Redesigning a minibinder against precorrin-6A synthase

The target is precorrin-6A synthase (deacetylating) from Actinomycetota.

Target sequence: MREGSYQEDVRSWHGQRLDLYEGLIADELADGEVGAFLVWGDPALYDSTLRILDQVAERGAVEFQVEVVPGISSVQVLAARFRIALHGIGAPVHITTGRLLAAEGWPPGAGDVIVMLDGSCAFTTVDPEGVDLYWGAYLGTPDEILVSGPLAQVSDEVQRVRAEARERKGWMFDTYLLRRRVD

Starting binder: GELDIEIKKSTLKDPDGNEVVVFLVKDKNGDPPSEEFLEEAKKKAEKEGYELVSPNVSLLVVRKKK

Folding the sequences together gives this model.
Amino acid sequence: MREGSYQEDVRSWHGQRLDLYEGLIADELADGEVGAFLVWGDPALYDSTLRILDQVAERGAVEFQVEVVPGISSVQVLAARFRIALHGIGAPVHITTGRLLAAEGWPPGAGDVIVMLDGSCAFTTVDPEGVDLYWGAYLGTPDEILVSGPLAQVSDEVQRVRAEARERKGWMFDTYLLRRRVD
Amino acid sequence: GELDIEIKKSTLKDPDGNEVVVFLVKDKNGDPPSEEFLEEAKKKAEKEGYELVSPNVSLLVVRKKK
């Protein structure tokens, strides 16, 4: 149990999440009871909940065990919608963020780059020659939007569609694959 | 047994000011979550007016020690 947040008023965002998860386990589950936290997609990809639960356990104020029931990530839905594999035979796939793509460029050796957590259409920073884009917003929902094609041809359309959708809904959740064509 | 789903919603704002919502769900009978439990929890959340970001949901199952 936690008493008022005053004595911890300088806590970081991460500490606030720790306190929330700890409080939910402590206050909402009886001893021996089982509950579940919902995670959109799968906790393996760009989600911090598993790390947070590890740290709550390390605190030792509540004792519990964790199991993961896996889900279908936006990456898997994207691949299904376009009926593509995420990588070539014997080739790697790189999963990165929009920020890292924009800051560091195309990952060395990558033929296929999956981009998540993109705040600003990082594909616009990529040389479009020889690159295909497979883009999806709100994947798996009734509001799903899909656009694909040569990056040079579809980049402007995706930017417009993304901006319009974000304005309409108040938030944006997109995932995309950039695929370098092989001659 | 019959599923008796409880949902606890908690909300925080991240450093960018975006709302982050945490859902803790449980069966009041104490049974471990299952696929049927997951589907019923999603239906209950929708019925209670919560907009889910994605219908594709994983579970982090927490068993509190006695």
């Amino acid at each position: 149990m936690r008493e008022g947040s005053y004595q911890e008023d300088v806590r970081s965002w991460h500490g606030q999440r720790l306190d929330l998860y700890e409080g939910l386990i402590a206050d909402e589950l009886a001893d021996g009871e089982v509950g579940a936290f919902l995670v959109w997609g799968d906790p393996a990809l760009y989600d911090s909940t598993l790390r947070i639960l590890d740290q709550v356990a390390e605190r030792g104020a509540v004792e519990f065990q964790v199991e993961v029931v896996p889900g279908i990530s936006s990456v898997q839905v994207l691949a299904a919608r376009f009926r593509i594999a995420l990588h070539g035979i014997g080739a790697p796939v790189h999963i990165t963020t929009g920020r890292l793509l924009a800051a560091e460029g195309w990952p060395p050796g990558a033929g296929d780059v999956i981009v998540m957590l993109d705040g600003s259409c990082a594909f616009t920073t990529v040389d479009p020659e020889g690159v295909d884009l497979y883009w999806g917003a709100y994947l798996g929902t009734p509001d799903e939007i899909l656009v694909s094609g040569p990056l040079a041809q579809v980049s402007d359309e995706v930017q417009r569609v993304r901006a319009e959708a974000r304005e309409r809904k108040g938030w944006m959740f997109d995932t995309y694959l950039l695929r370098r064509r092989v001659d | 047994g019959e599923l008796d789903i409880e949902i606890k919603k908690s909300t925080l704002k991240d450093p960018d000011g975006n709302e982050v919502v945490v859902f803790l769900v449980k069966d009041k009978n104490g049974d471990p979550p299952s696929e049927e439990f997951l589907e019923e929890a999603k239906k209950k959340a929708e019925k209670e007016g919560y907009e889910l970001v994605s219908p594709n949901v994983s579970l982090l199952v927490v068993r509190k020690k006695k």

Every structure and binding outcome here is a computed prediction, and nothing has been measured.

Q: In step 1, binder Leu59 touches target Ala36 and Val69, while binder Leu60 sits among target Val39, Pro43, Thr49, Leu50, Leu53 and Val68. How is predicted binding affected by Leu59 to Met plus Leu60 to Val?

A: Positively, and this becomes the current lead. Met59 keeps the same partners, while Val60 packs against only Pro43, Thr49 and Leu50. Valine may suit this strand's backbone, but the contacts don't explain the gain, and neither substitution is tested alone.

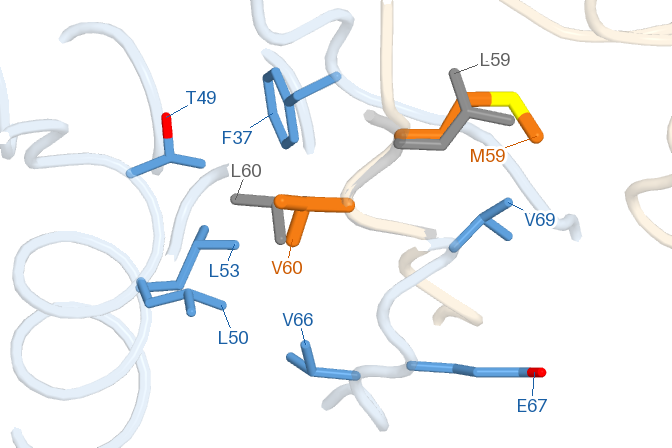
Leu59 to Met and Leu60 to Val (old side chains gray, new orange), with target residues including Thr49, Leu50 and Val69 in blue. Throughout, dashed lines are the polar contacts of just the one model drawn; the text follows the consensus of the predictions, so the two can differ.

Q: Binder Val61 lies against target Glu67. Is Val61 to Ile predicted to be a help, a hindrance or neither?

A: Neither, really, so the current lead stays. Isoleucine keeps the backbone hydrogen bond to Glu67 and also reaches target Val69, apparently adding too little to matter.

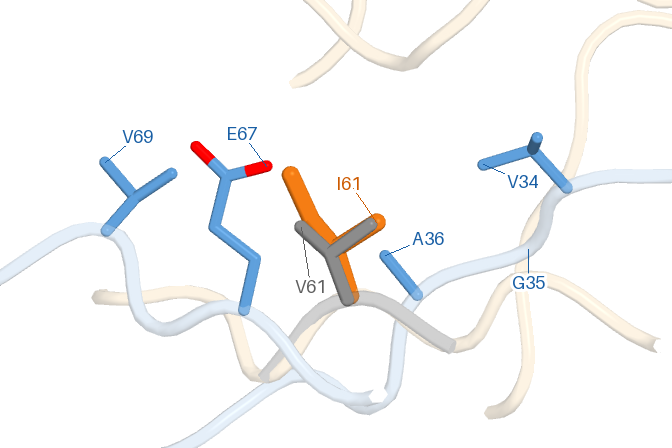
Val61 to Ile, beside target Glu67 and Val69.

Q: Binder Lys26 forms a salt bridge with target Glu33, touches Leu29 and hydrogen-bonds to Glu28's backbone. What is the impact of Lys26 to Glu?

A: Predicted binding strength decreases sharply. Glu26 makes no lasting contact, probably because it cannot donate that hydrogen bond and is repelled by the target's glutamates.

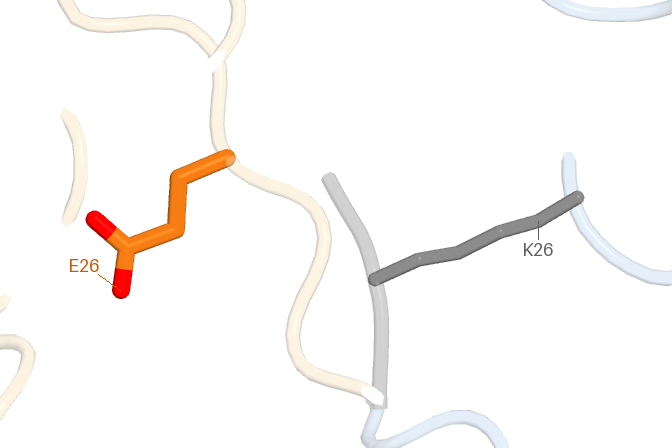
Lys26 to Glu, with the old binder overlaid on the new pose.

Q: Binder Leu24 nestles against target Leu24, Ala36, Phe37 and their neighbors. Binder Lys64 pairs with target Asp31 and bonds to the backbone of Ile25, Ala26 and Leu29. Does Leu24 to Met plus Lys64 to Asn cost us anything?

A: Yes, predicted binding weakens. Met24 loses Ala36, and the shorter, neutral Asn64 loses the salt bridge and the Ala26 bond. Either substitution could be responsible.

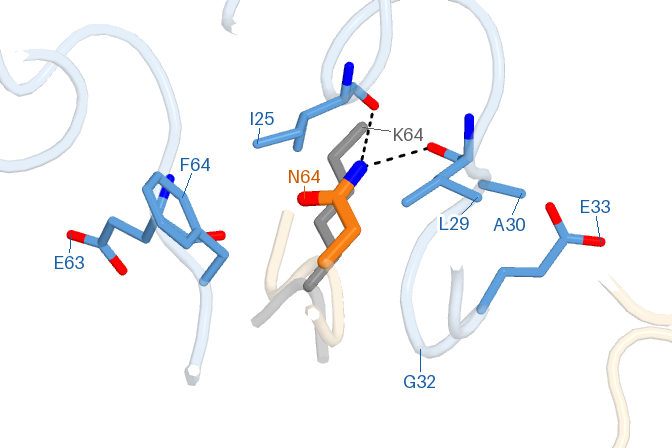
Lys64 to Asn, near target Ile25 and Leu29.

Q: Binder Leu52 touches target Trp40, binder Ser58 bonds its hydroxyl to the target backbone at Val39 and Gly41, and binder Lys64 holds target Asp31. How does binding shift, if at all, with Leu52 to Val, Ser58 to Ala and Lys64 to His?

A: It shifts downward in the model. Val52 still touches Trp40, but the hydroxyl bonds and the salt bridge disappear, which plausibly explains the drop.

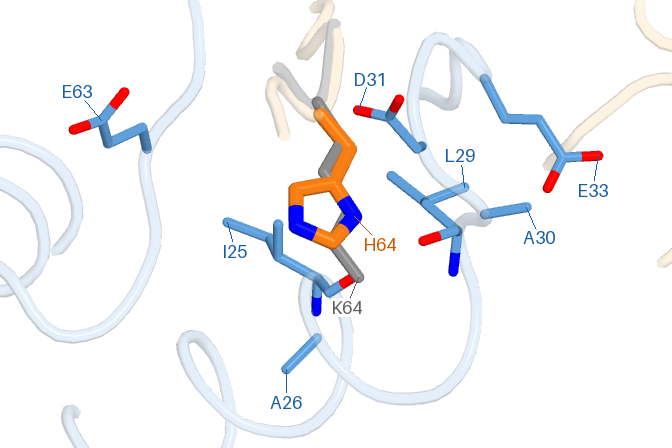
Lys64 to His, near target Ile25, Ala26 and Asp31.

Q: Binder Asp16 only grazes target Tyr6, while binder Leu24 covers the largely hydrophobic patch around target Phe37. How is binding affected by Asp16 to Gln plus Leu24 to Ile?

A: Very negatively, in the prediction. The binder cannot be placed reliably, so there are no new contacts to interpret. Isoleucine's branching might fit the patch poorly, but that is a guess.

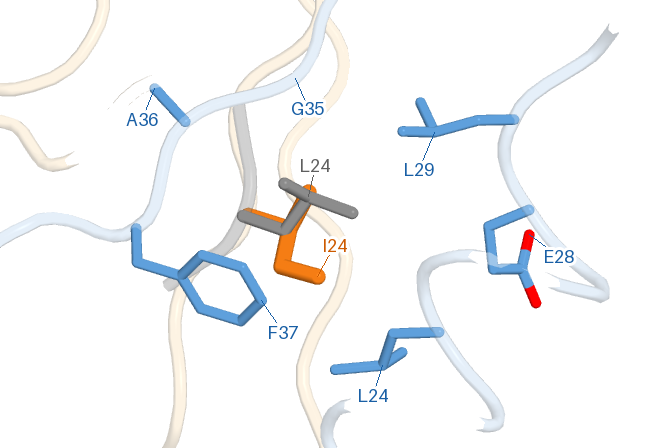
Binder Leu24 to Ile, with target Leu24, Leu29 and Phe37.

Q: Binder Asp14 touches target Trp13, binder Lys28 has no regular partner, and binder Val62 meets target Ile25, Phe37 and Phe64. What is the verdict on Asp14 to Arg, Lys28 to Asn and Val62 to Thr?

A: A large predicted hindrance. Arg14 keeps Trp13 and Asn28 stays unengaged, while Thr62 gains a bond to target Gly35 but loses Ile25. A hydroxyl in a greasy pocket is a plausible cause, though the other substitutions may contribute.

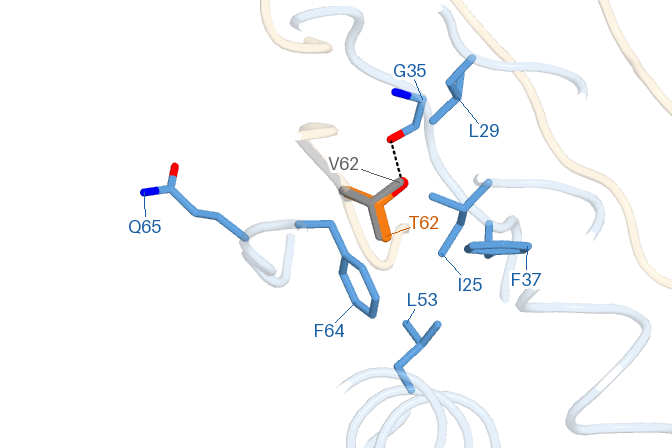
Val62 to Thr, among target Ile25, Gly35, Phe37 and Phe64.

Q: Back at binder Val61, which rests on target Glu67, what is the impact of Val61 to Tyr?

A: Computed binding strength decreases, although the ring adds contacts with target Ala36 and Val69. Binder Ser58 loses touch with target Pro70, so the extra bulk may disturb the strand's seating.

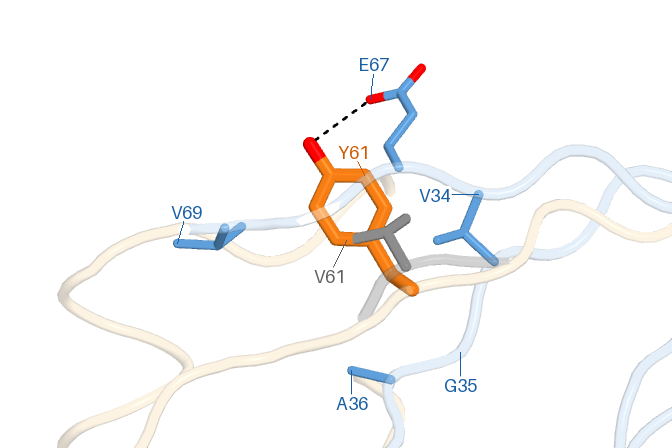
Val61 to Tyr, beside target Ala36, Glu67 and Val69.

Q: Binder Val60 meets target Pro43, Thr49 and Leu50, and binder Lys64 lies along target Ile25, Leu29 and Asp31. Does Val60 to Ala plus Lys64 to Arg cost anything?

A: Yes, a great deal of predicted binding. Arg64 keeps the salt bridge and hydrogen bonds but no longer packs against Ile25. Ala60 loses all its side-chain contacts, so an underfilled pocket seems the likelier cause.

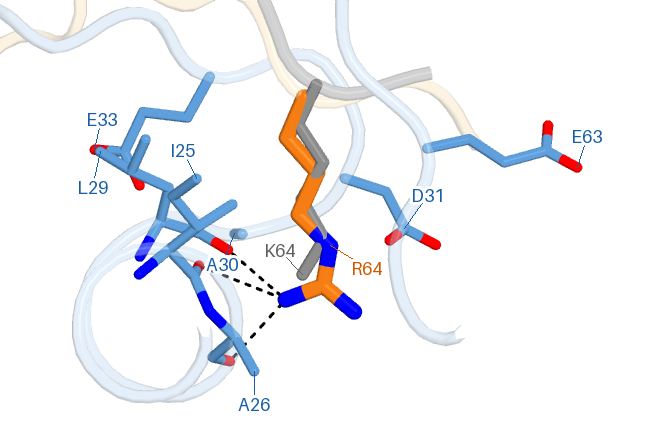
Lys64 to Arg, near target Ile25, Leu29 and Asp31.

Q: Binder Val57 rests on target Leu38 and Trp40, and binder Val60 occupies the pocket by target Leu50. How does binding shift with Val57 to Pro plus Val60 to Ile?

A: The prediction shifts downward. Ile60 adds target Val39 and Leu53, but Pro57 hardly reaches the target, and nearby hydrogen bonds rearrange. Proline, usually a poor fit in strands, may outweigh the extra packing.

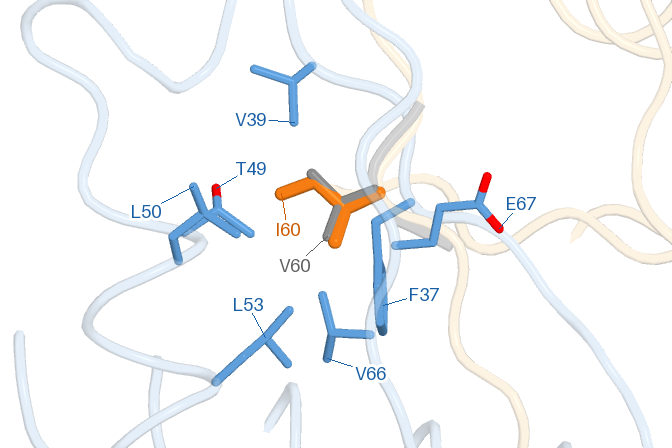
Val60 to Ile, among target Val39, Leu50 and Leu53.

Q: Binder Asp14 touches target Trp13, and binder Met59 touches target Ala36 and Val69. How is binding affected by Asp14 to Pro plus Met59 to Phe?

A: Negatively, by a wide predicted margin. Both keep their partners and Phe59 adds target Leu38, so the contacts offer no explanation. Proline could strain its strand, or the ring could crowd the interface.

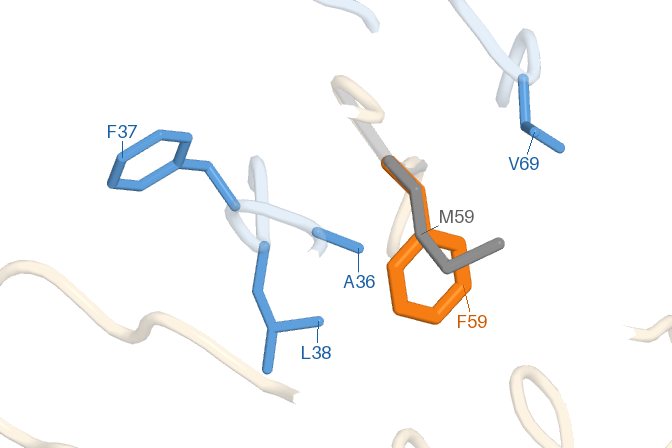
Met59 to Phe, beside target Ala36, Leu38 and Val69.

Q: Binder Val53 sits in a loop against target Trp40. Is Val53 to Pro a help, a hindrance or neither?

A: A predicted help, and it joins the current lead. Pro53 touches the same tryptophan, so the benefit may come from stiffening the loop in a suitable shape.

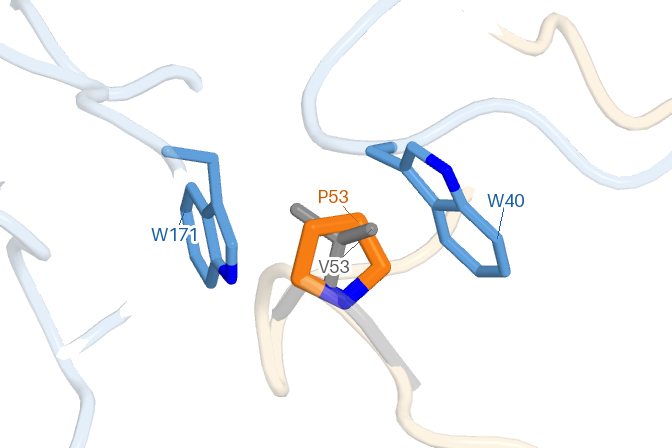
Val53 to Pro, near target Trp40 and Trp171.

Q: Binder Asp31 has no stable target contact, binder Asn56 touches target Ile72, and binder Val61 touches target Glu67. What is the impact of Asp31 to Gly, Asn56 to Phe and Val61 to Ile?

A: Predicted binding strength increases, and all three enter the current lead. Gly31 stays unengaged, Phe56 adds target Val77, and Ile61 adds target Val69. Since Ile61 alone was neutral earlier, hydrophobic packing by Phe56 is a reasonable explanation, but this step doesn't isolate it.

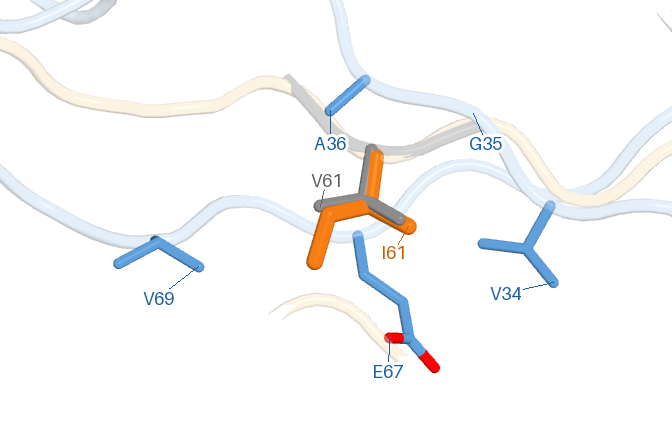
Val61 to Ile, with target Ala36, Glu67 and Val69.

Q: Binder Ser58 touches target Pro70 and hydrogen-bonds to target Val39 and Gly41. Does Ser58 to Arg cost us anything?

A: Yes, modelled binding falls. Arginine adds contacts with target Pro43, Val69 and Gly71 but gives up the hydroxyl's bonds, which seem to be worth more.

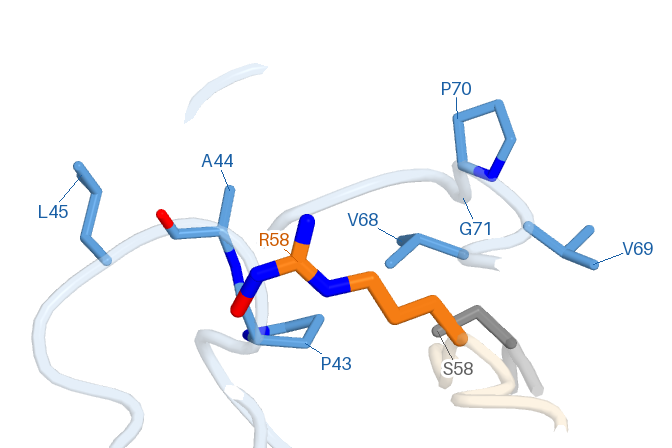
Ser58 to Arg, near target Pro43, Val69, Pro70 and Gly71.

Q: Binder Val62 tucks against target Ile25, Phe37 and Phe64. How does binding shift with Val62 to His?

A: Steeply downward, as computed. The binder moves, and His62 leaves the pocket for target Val34, Gln65 and Glu67. Histidine is probably too large and polar for the site.

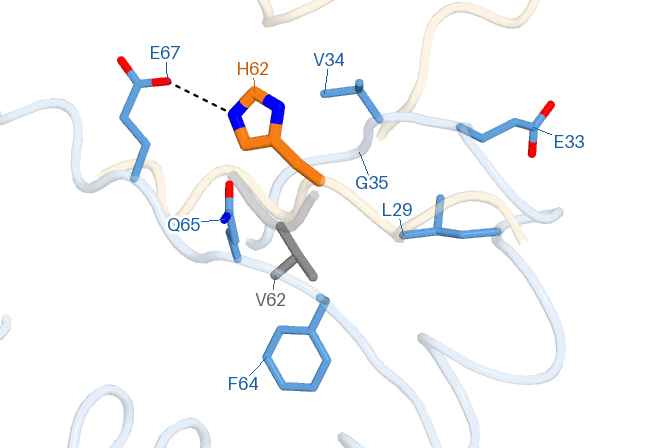
Val62 to His, near target Val34, Gln65 and Glu67.

The best design comes from step 13 and is predicted to bind far better than the start. It carries Gly31, Pro53, Phe56, Met59, Val60 and Ile61.

Final binder: GELDIEIKKSTLKDPDGNEVVVFLVKDKNGGPPSEEFLEEAKKKAEKEGYELPSPFVSMVIVRKKK

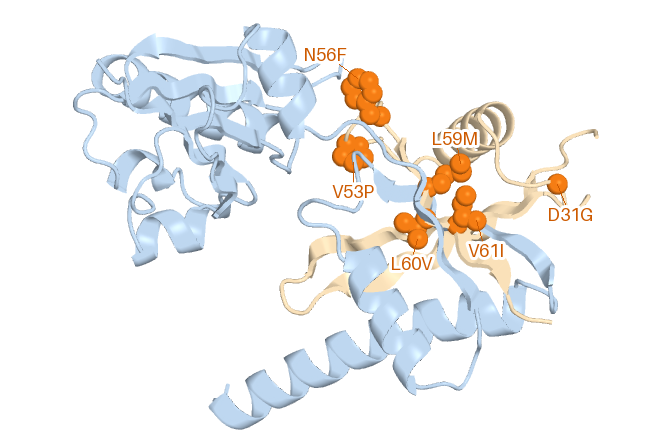
The final complex, with the target pale blue, the binder pale orange and substituted side chains as orange spheres.

The predictions favor a binder whose strands pair with the target's backbone around Gly35 to Val39 and Gln65 to Val69. On the binder, they favor moderate-sized hydrophobic side chains: Leu24, Met59, Val60, Val62, and Val or Ile at 61. Binder Lys26 and Lys64 supply positive charge for target Glu33 and Asp31, and binder Ser58 offers a small hydrogen-bonding group. In the binder's loop, Pro53 is favored, and possibly Phe56.

The clearest things to avoid on the binder are negative charge at 26 and bulky replacements at 58, 61 or 62. Combined substitutions also caution against proline in strands, alanine at 60, threonine at 62, and replacing Leu24 or Lys64.